# Reshaping a nanobody against a bacterial plasmid maintenance system killer

We began with a 126-residue nanobody modelled against a bacterial plasmid maintenance system killer protein.

Target: MIKSFADRDTERLFMGRKSRAIPEQARRRAQVKLAQLNRVESVEELARPPGNRLHKLSGDREGQWSVSINARYRICFLFEDGDAHDVEVTDYH

Starting nanobody: EVQLVESGGGLVQAGDSLRLSCTASGRTSRLSAMAWFRQAPGKEREFVSVIRLRGGSTDYADSVRGRFSISADSAKNTVYLQMNSLKPEDTAVYYCAVTSGRNTNRYRDPDGFYHWGQGTQVTVSS

The two are predicted to dock like this:
């Protein structure tokens, strides 16, 4: 389950509210991915569908995972003991 | 969770200085930045300053650059805002905020932060 968010924009997006974390035309796709993240019991379940492009991050985001929303936006999060933490919708960098 | 307590607000005259502090407690190890925002009556909450907790880099709103200085004491989980050469236009409630987000482009937006303090009043009379 999702236990925490990194910022208010991501929390609003998950709650189905207006958010500046992602353009309006991509909000539904982001909410589908966030709902999947909230349902999984292991991070490996996020490898399906392949379009999630599930992978670990390095550098400034060492220890985080990434799930793709589209060509520009992703969900970054920590995954510990079946839960997602510091969930952040952000662009690729 | 994270709790934030601001202090140091008050009533001063134009040209005076104040130092605000904000202490974070609870689950603080994942925090990436701490910031000050302010809100004058009838206005939206506006960015004042931010410090990145890794590396210590800082940013300021143009209206306060050169007069205000943000710093952090990581041993105490505390951030400070030194406010010099205060003007009546600086009158506002000052809020401390924190984020664990790593997208620095969001650090001037209130919605790029998650946990907020209760605010401390700063009033600058002419």
């Amino acid at each position: 389950m999702i236990k925490s968010f990194a910022d208010r924009d991501t929390e609003r997006l998950f709650m189905g509210r207006k958010s500046r974390a992602i353009p309006e035309q991509a909000r539904r796709r982001a909410q589908v991915k966030l709902a999947q993240l909230n349902r999984v019991e292991s991070v490996e379940e996020l490898a399906r569908p392949p379009g999630n492009r599930l992978h670990k991050l390095s550098g400034d985001r060492e220890g985080q995972w990434s799930v793709s929303i589209n060509a520009r936006y992703r969900i970054c999060f920590l995954f510990e003991d079946g839960d997602a933490h510091d969930v952040e919708v952000t662009d690729y960098h | 969770e994270v709790q934030l307590v601001e202090s140091g607000g008050g009533l001063v005259q134009a040209g005076d200085s104040l130092r605000l502090s904000c202490t974070a407690s609870g689950r603080t190890s994942r925090l990436s930045a701490m910031a000050w925002f302010r809100q004058a009556p009838g206005k939206e909450r506006e960015f004042v300053s931010v410090i990145r907790l890794r590396g210590g880099s800082t940013d300021y709103a143009d209206s306060v650059r050169g007069r205000f200085s943000i710093s952090a004491d990581s041993a105490k989980n505390t951030v400070y805002l030194q406010m010099n050469s205060l003007k009546p236009e600086d009158t506002a409630v000052y809020y401390c905020a924190v984020t664990s987000g790593r997208n620095t482009n969001r650090y001037r937006d209130p919605d790029g932060f998650y946990h907020w303090g209760q605010g401390t009043q700063v009033t600058v009379s002419s």

Numbering runs sequentially along each chain, without an antibody scheme. All structures and binding effects here are computed estimates that only experiments could confirm.

The nanobody sat on the target mainly through CDR3. Binder residues 99 to 103 lay along the target's A6, the D60 loop and the stretch from D86 to T90. Residues 106 to 114 met the helix carrying R8, D9, E11 and R12, along with nearby R20. From CDR1, R30 reached the target's L78, E80 and D86.

Each mutant was built on the baseline, the best design so far, and replaced it only if predicted to be better.

## 1. S100V/Y114R

Relative to the starting baseline, S100V/Y114R was predicted to weaken the interaction. Valine touched the target's A6 and D86 but lacked serine's hydrogen bond to D86. Arginine formed a salt bridge with target E11, yet gave up tyrosine's contacts with R8. Neighbouring backbone bonds to the helix also disappeared, which may have outweighed the new charge pairing.

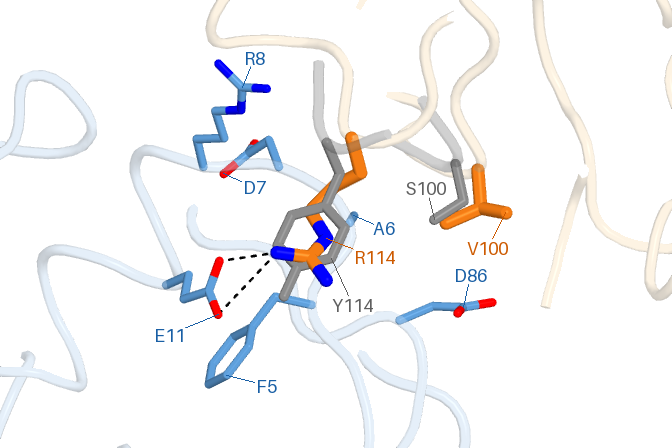
S100V/Y114R near target A6, R8, E11 and D86, with old side chains gray, new ones orange and target residues blue. These views use one predicted model apiece and draw its polar contacts as dashes; the text counts only contacts that most of the models share.

## 2. R30S/F113A

In the model, R30S/F113A rendered the binder far less sticky. R30 had lain against target L78 and paired with E80 and D86, while F113 had bonded to R8 through its backbone. With both side chains shortened, no reliable pose emerged, so we could not apportion the loss.

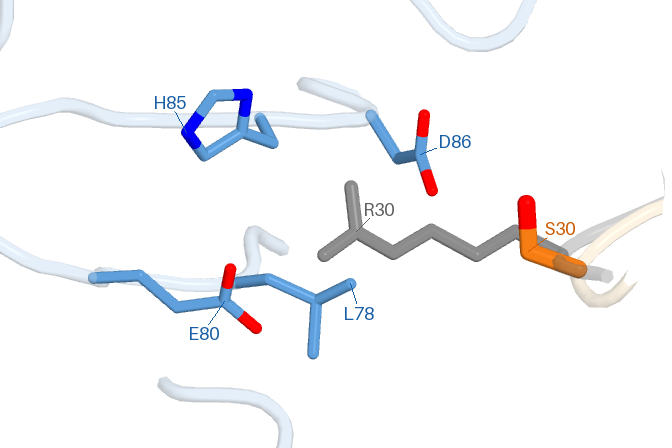
R30S overlaid on the baseline's pose, near target L78, E80 and D86.

## 3. S100T/R102K

Swapped into the baseline, S100T/R102K boosted predicted binding. Threonine rested against target D86 where serine had hydrogen-bonded. Lysine lost arginine's bond to the target's D60 backbone, but lay along D60 and R61 and kept the backbone bond to E88. These contacts did not readily explain the gain. This mutant became the baseline.

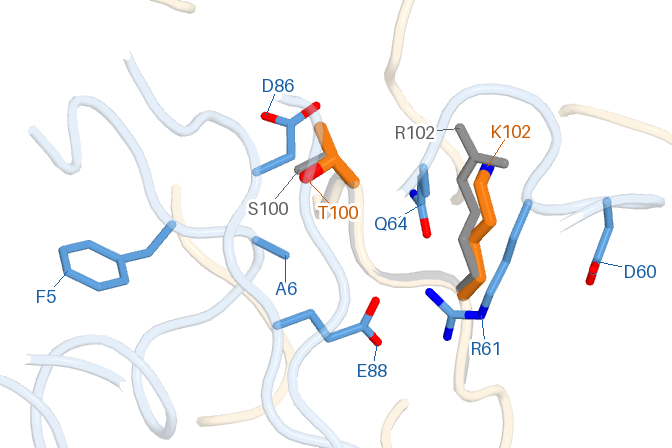
S100T/R102K near target D60, R61, D86 and E88.

## 4. K102R

K102R made the predicted interaction neither stronger nor weaker, so lysine stayed. Arginine restored the bond to the target's D60 backbone. Binder T100 and N103 gained hydrogen bonds to D86 and D91, while R30 left L78. Since either basic residue served at 102, the previous gain probably came from S100T.

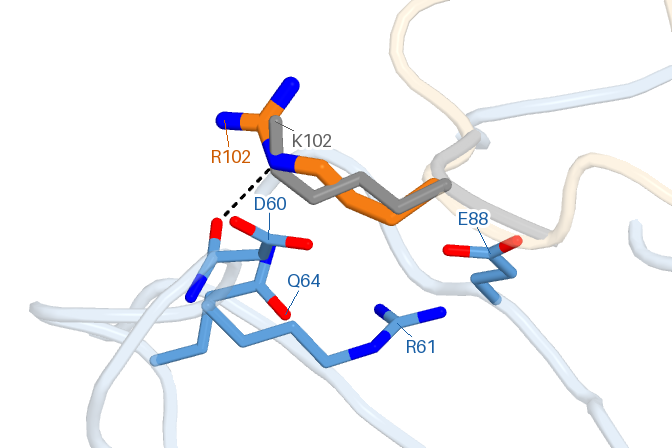
K102R near target D60, R61 and E88.

## 5. K102E/D111R

With K102E/D111R, the binder was predicted to be much less sticky. Glutamate brought negative charge beside target D60. At 111, aspartate's salt bridges to target R12 and R20 gave way to an arginine facing those same positive charges. The backbone bonds survived at both positions, pointing to repulsion at either or both.

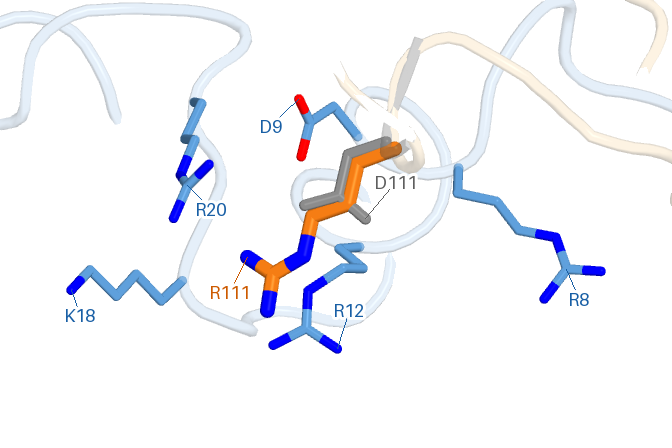
D111R near target D9, R12 and R20.

## 6. F113M

Introduced into the baseline, F113M improved modelled binding. Methionine kept phenylalanine's backbone bond to target R8, and neighbouring Y114 gained contact with A6. Perhaps the more flexible side chain let the loop settle closer, though the contacts changed little. We carried M113 forward.

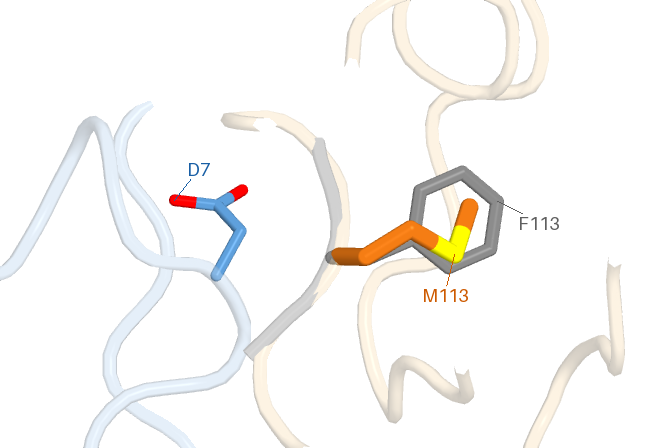
F113M beside target D7.

## 7. Y114W

Against this baseline, Y114W was expected to make the interaction far weaker. Tyrosine had nestled among the target's F5, A6, D7, R8 and E11, hydrogen-bonding to the last two. Tryptophan yielded no dependable pose. Its larger ring, lacking the hydroxyl, plausibly fitted this site poorly.

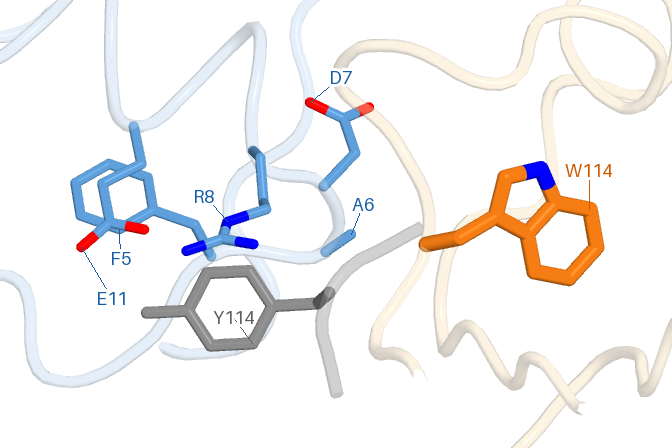
Y114W near target F5, D7, R8 and E11.

## 8. R106Q

R106Q left the binder less sticky in the prediction. Arginine had formed a salt bridge with target D9, despite sitting near positive R20. Shorter, neutral glutamine only grazed D9. The attraction to D9 apparently mattered more than any repulsion from R20.

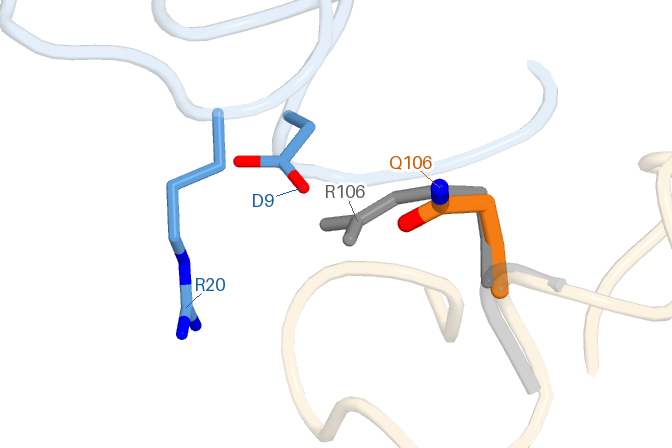
R106Q near target D9 and R20.

## 9. T99R/K102Y

Placed in the baseline, T99R/K102Y severely impaired predicted binding. Arginine traded threonine's bond to the target's A6 backbone for salt bridges with D7 and E88. Tyrosine kept lysine's contacts and added a bond to the D60 backbone. The new contacts did not explain the drop; crowding at 99 or lost charge at 102 might have contributed.

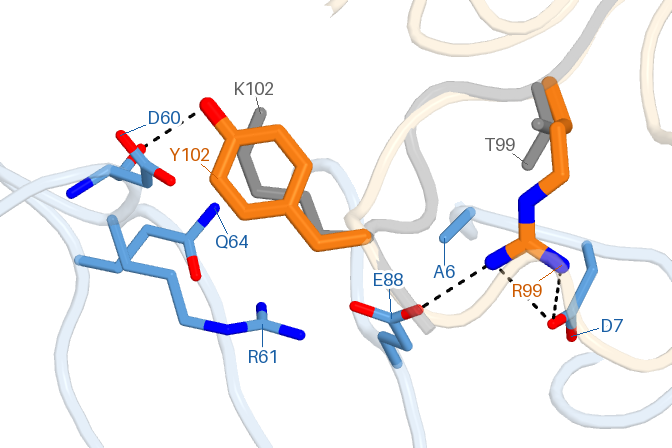
T99R/K102Y near target A6, D7, D60 and E88.

## 10. N103Q/N105S

Compared with the baseline, N103Q/N105S weakened the computed interaction. Glutamine kept asparagine's bonds to target E88 and T90 but lost the one to D91, perhaps because the longer chain misplaced its amide. Position 105 had no persistent target contact before or after, although an indirect effect remained possible.

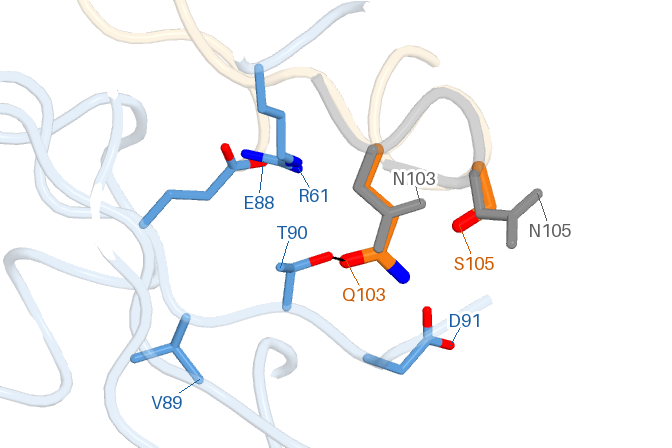
N103Q/N105S near target E88, T90 and D91.

## 11. Y114Q

Y114Q rendered the modelled binder far less sticky. Glutamine still bonded to target R8 and touched A6 and D7, but lost tyrosine's contacts with F5 and E11. Together with the tryptophan result, this suggested that neither polarity nor an aromatic ring was enough alone.

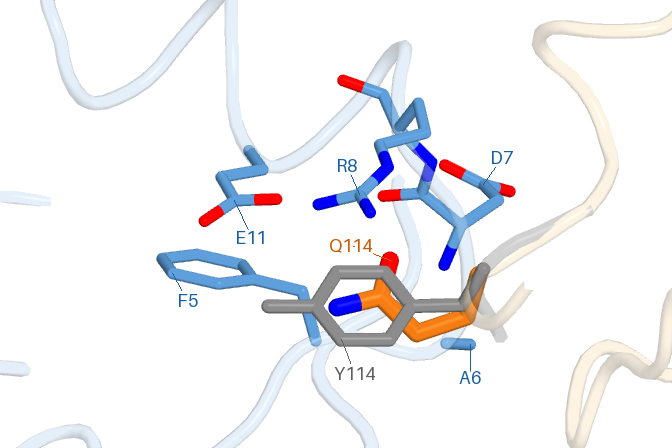
Y114Q near target F5, R8 and E11.

## 12. T99F/R106Q

Swapped into the baseline, T99F/R106Q sharply reduced predicted binding. T99 had bonded to the target's A6 backbone and R106 to D9, and the mutant found no convincing pose. R106Q alone had cost less, so the bulky, nonpolar phenylalanine probably added to the damage.

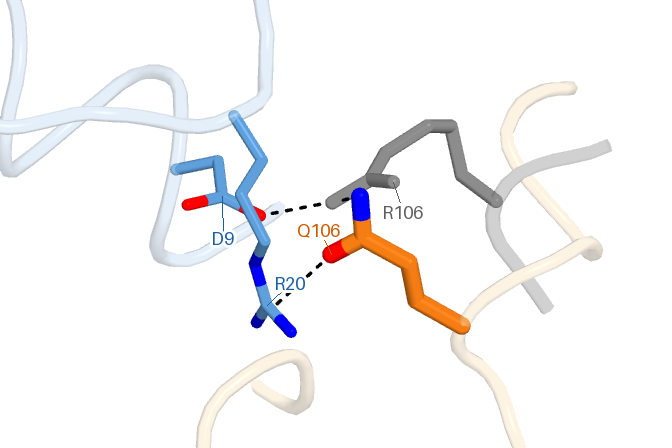
R106Q near target D9 and R20.

## 13. R30S/L31S

Relative to the baseline, R30S/L31S made the predicted interaction much weaker. In CDR1, serine 30 hydrogen-bonded to target D86, but arginine's salt bridge there and its contact with L78 were gone. A new backbone bond from binder T100 to A6 evidently did not compensate. Position 31 never touched the target consistently, though leucine may have supported the loop.

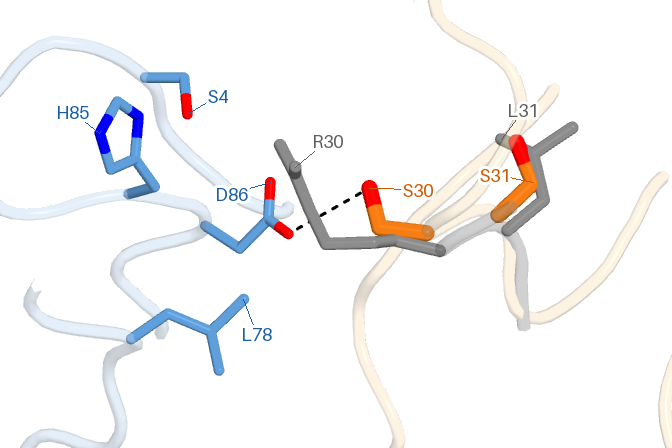
R30S/L31S near target L78, H85 and D86.

## 14. G101L/Y114A

G101L/Y114A was computed to leave the binder far less sticky. Glycine had only brushed target A6 and E88, possibly leaving no room for leucine. Alanine removed the tyrosine ring and hydroxyl that engaged the target around R8 and E11. No trustworthy pose emerged, and either substitution could have been responsible.

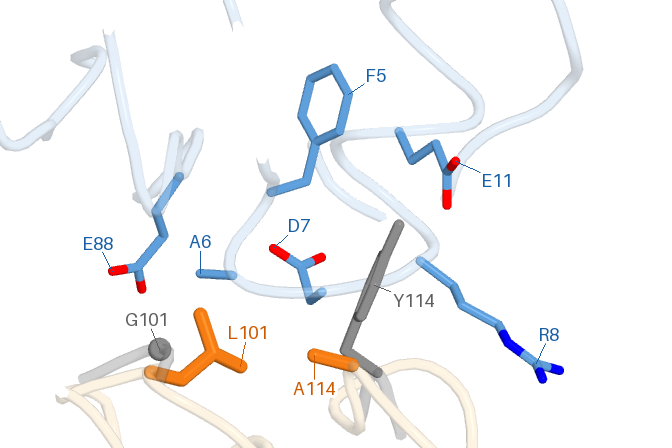
G101L/Y114A near target A6, R8, E11 and E88.

## 15. T104S/D111G

Introduced into the baseline, T104S/D111G strengthened predicted binding. Glycine kept the backbone bonds to target R8 and D9. It gave up aspartate's salt bridge to R20 but also removed a negative charge beside D9, which may have been a favourable trade. Binder T100 gained a backbone bond to A6. Position 104 made no lasting target contact either way, but its share was untested. Both substitutions joined the baseline.

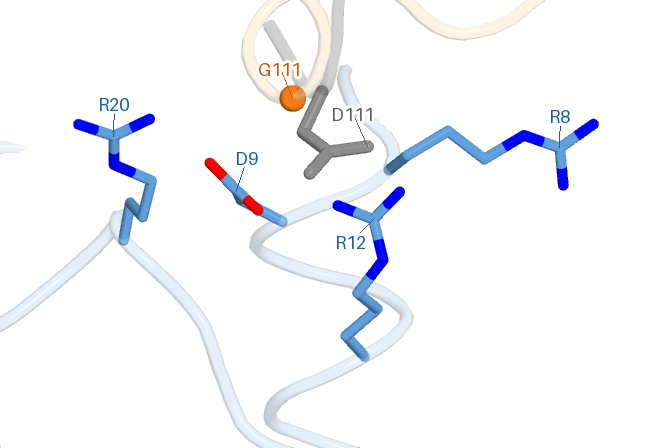
D111G near target R8, D9, R12 and R20.

## 16. T99Y/G111A

Against this baseline, T99Y/G111A made the computed interaction far weaker. T99 had bonded to the target's A6 backbone, and G111 to the R8 and D9 backbone. The mutant could not be placed reliably. Since 111 had previously accommodated aspartate, bulk at 99 seemed the likelier cause.

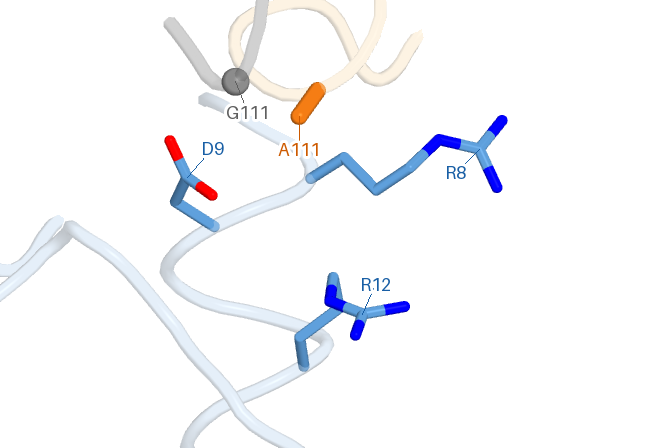
G111A near target R8, D9 and R12.

## 17. G101V/R106N

In the model, G101V/R106N rendered the binder much less sticky, with no well-defined pose. Asparagine removed the charge that had paired with target D9 and the long chain that had lain against R20. Valine may also have crowded the space beside A6 and E88.

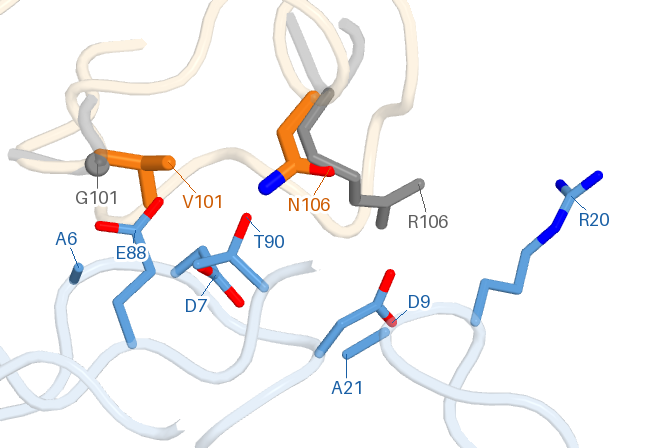
G101V/R106N overlaid on the baseline's pose, near target A6, D9, R20 and E88.

## 18. D109N/G112D

Placed in the baseline, D109N/G112D greatly impaired predicted binding. D109 had paired with target R20, albeit close to D9, and G112 had skimmed D7 and D9. The substitutions neutralised that pairing and put an acid beside acidic residues. Both were plausible costs, but the pose was too uncertain to tell.

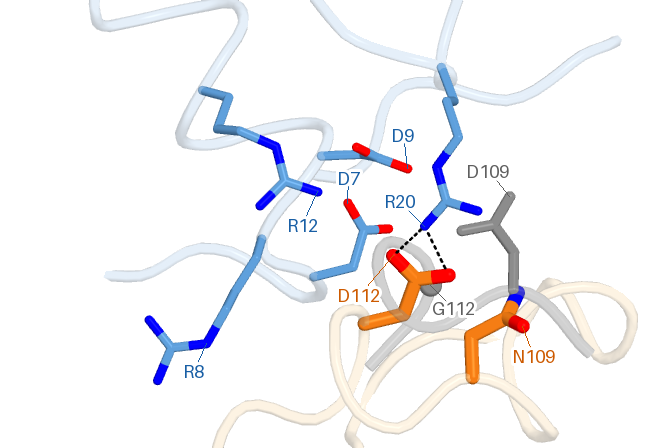
D109N/G112D near target D7, D9 and R20.

## 19. R30W/N103S

Relative to the baseline, R30W/N103S was predicted to weaken the interaction greatly. Tryptophan still touched target L78 but lost the salt bridge to D86. Serine kept the bonds to E88 and T90 and exchanged D91 for R61, while binder N105 picked up D91. That partial compensation made the loss of R30 the likelier cause.

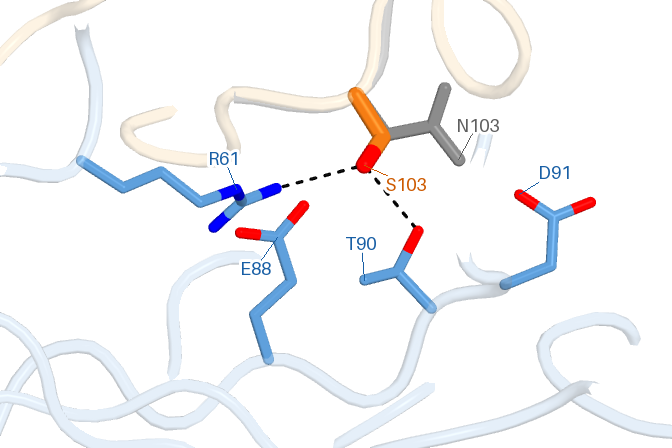
N103S near target R61, E88, T90 and D91.

## What this target wants from a binder

The best design was mutant 15, carrying S100T/R102K/T104S/D111G/F113M. It had a confidently modelled interface and was predicted to bind far better than the start.

Final nanobody: EVQLVESGGGLVQAGDSLRLSCTASGRTSRLSAMAWFRQAPGKEREFVSVIRLRGGSTDYADSVRGRFSISADSAKNTVYLQMNSLKPEDTAVYYCAVTTGKNSNRYRDPGGMYHWGQGTQVTVSS

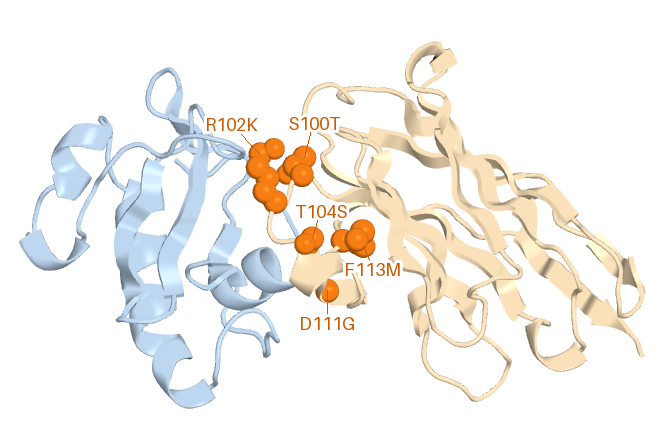
The final complex, with the target pale blue, the binder pale orange and side chains that differ from the start as orange spheres.

The predictions favoured keeping binder Y114, whose ring and hydroxyl suited the target surface around F5, R8 and E11, and R106 opposite target D9. Methionine was preferred to phenylalanine at 113, and threonine probably to serine at 100, beside target A6 and D86. Position 102 accepted lysine or arginine near D60.

Evidence from paired substitutions was less direct. It favoured R30 against target L78 and D86, a small polar T99 by A6, N103 along E88, T90 and D91, and D109 facing R20. Glycine suited 101, 111 and 112, where the binder's backbone ran close to the target.

The models argued against replacing Y114, removing the arginines at 30 or 106, adding bulk at 99 or 101, and introducing charges beside like charges on the target. Even new salt bridges brought no predicted gain in mutants that lost existing hydrogen bonds to the target's backbone.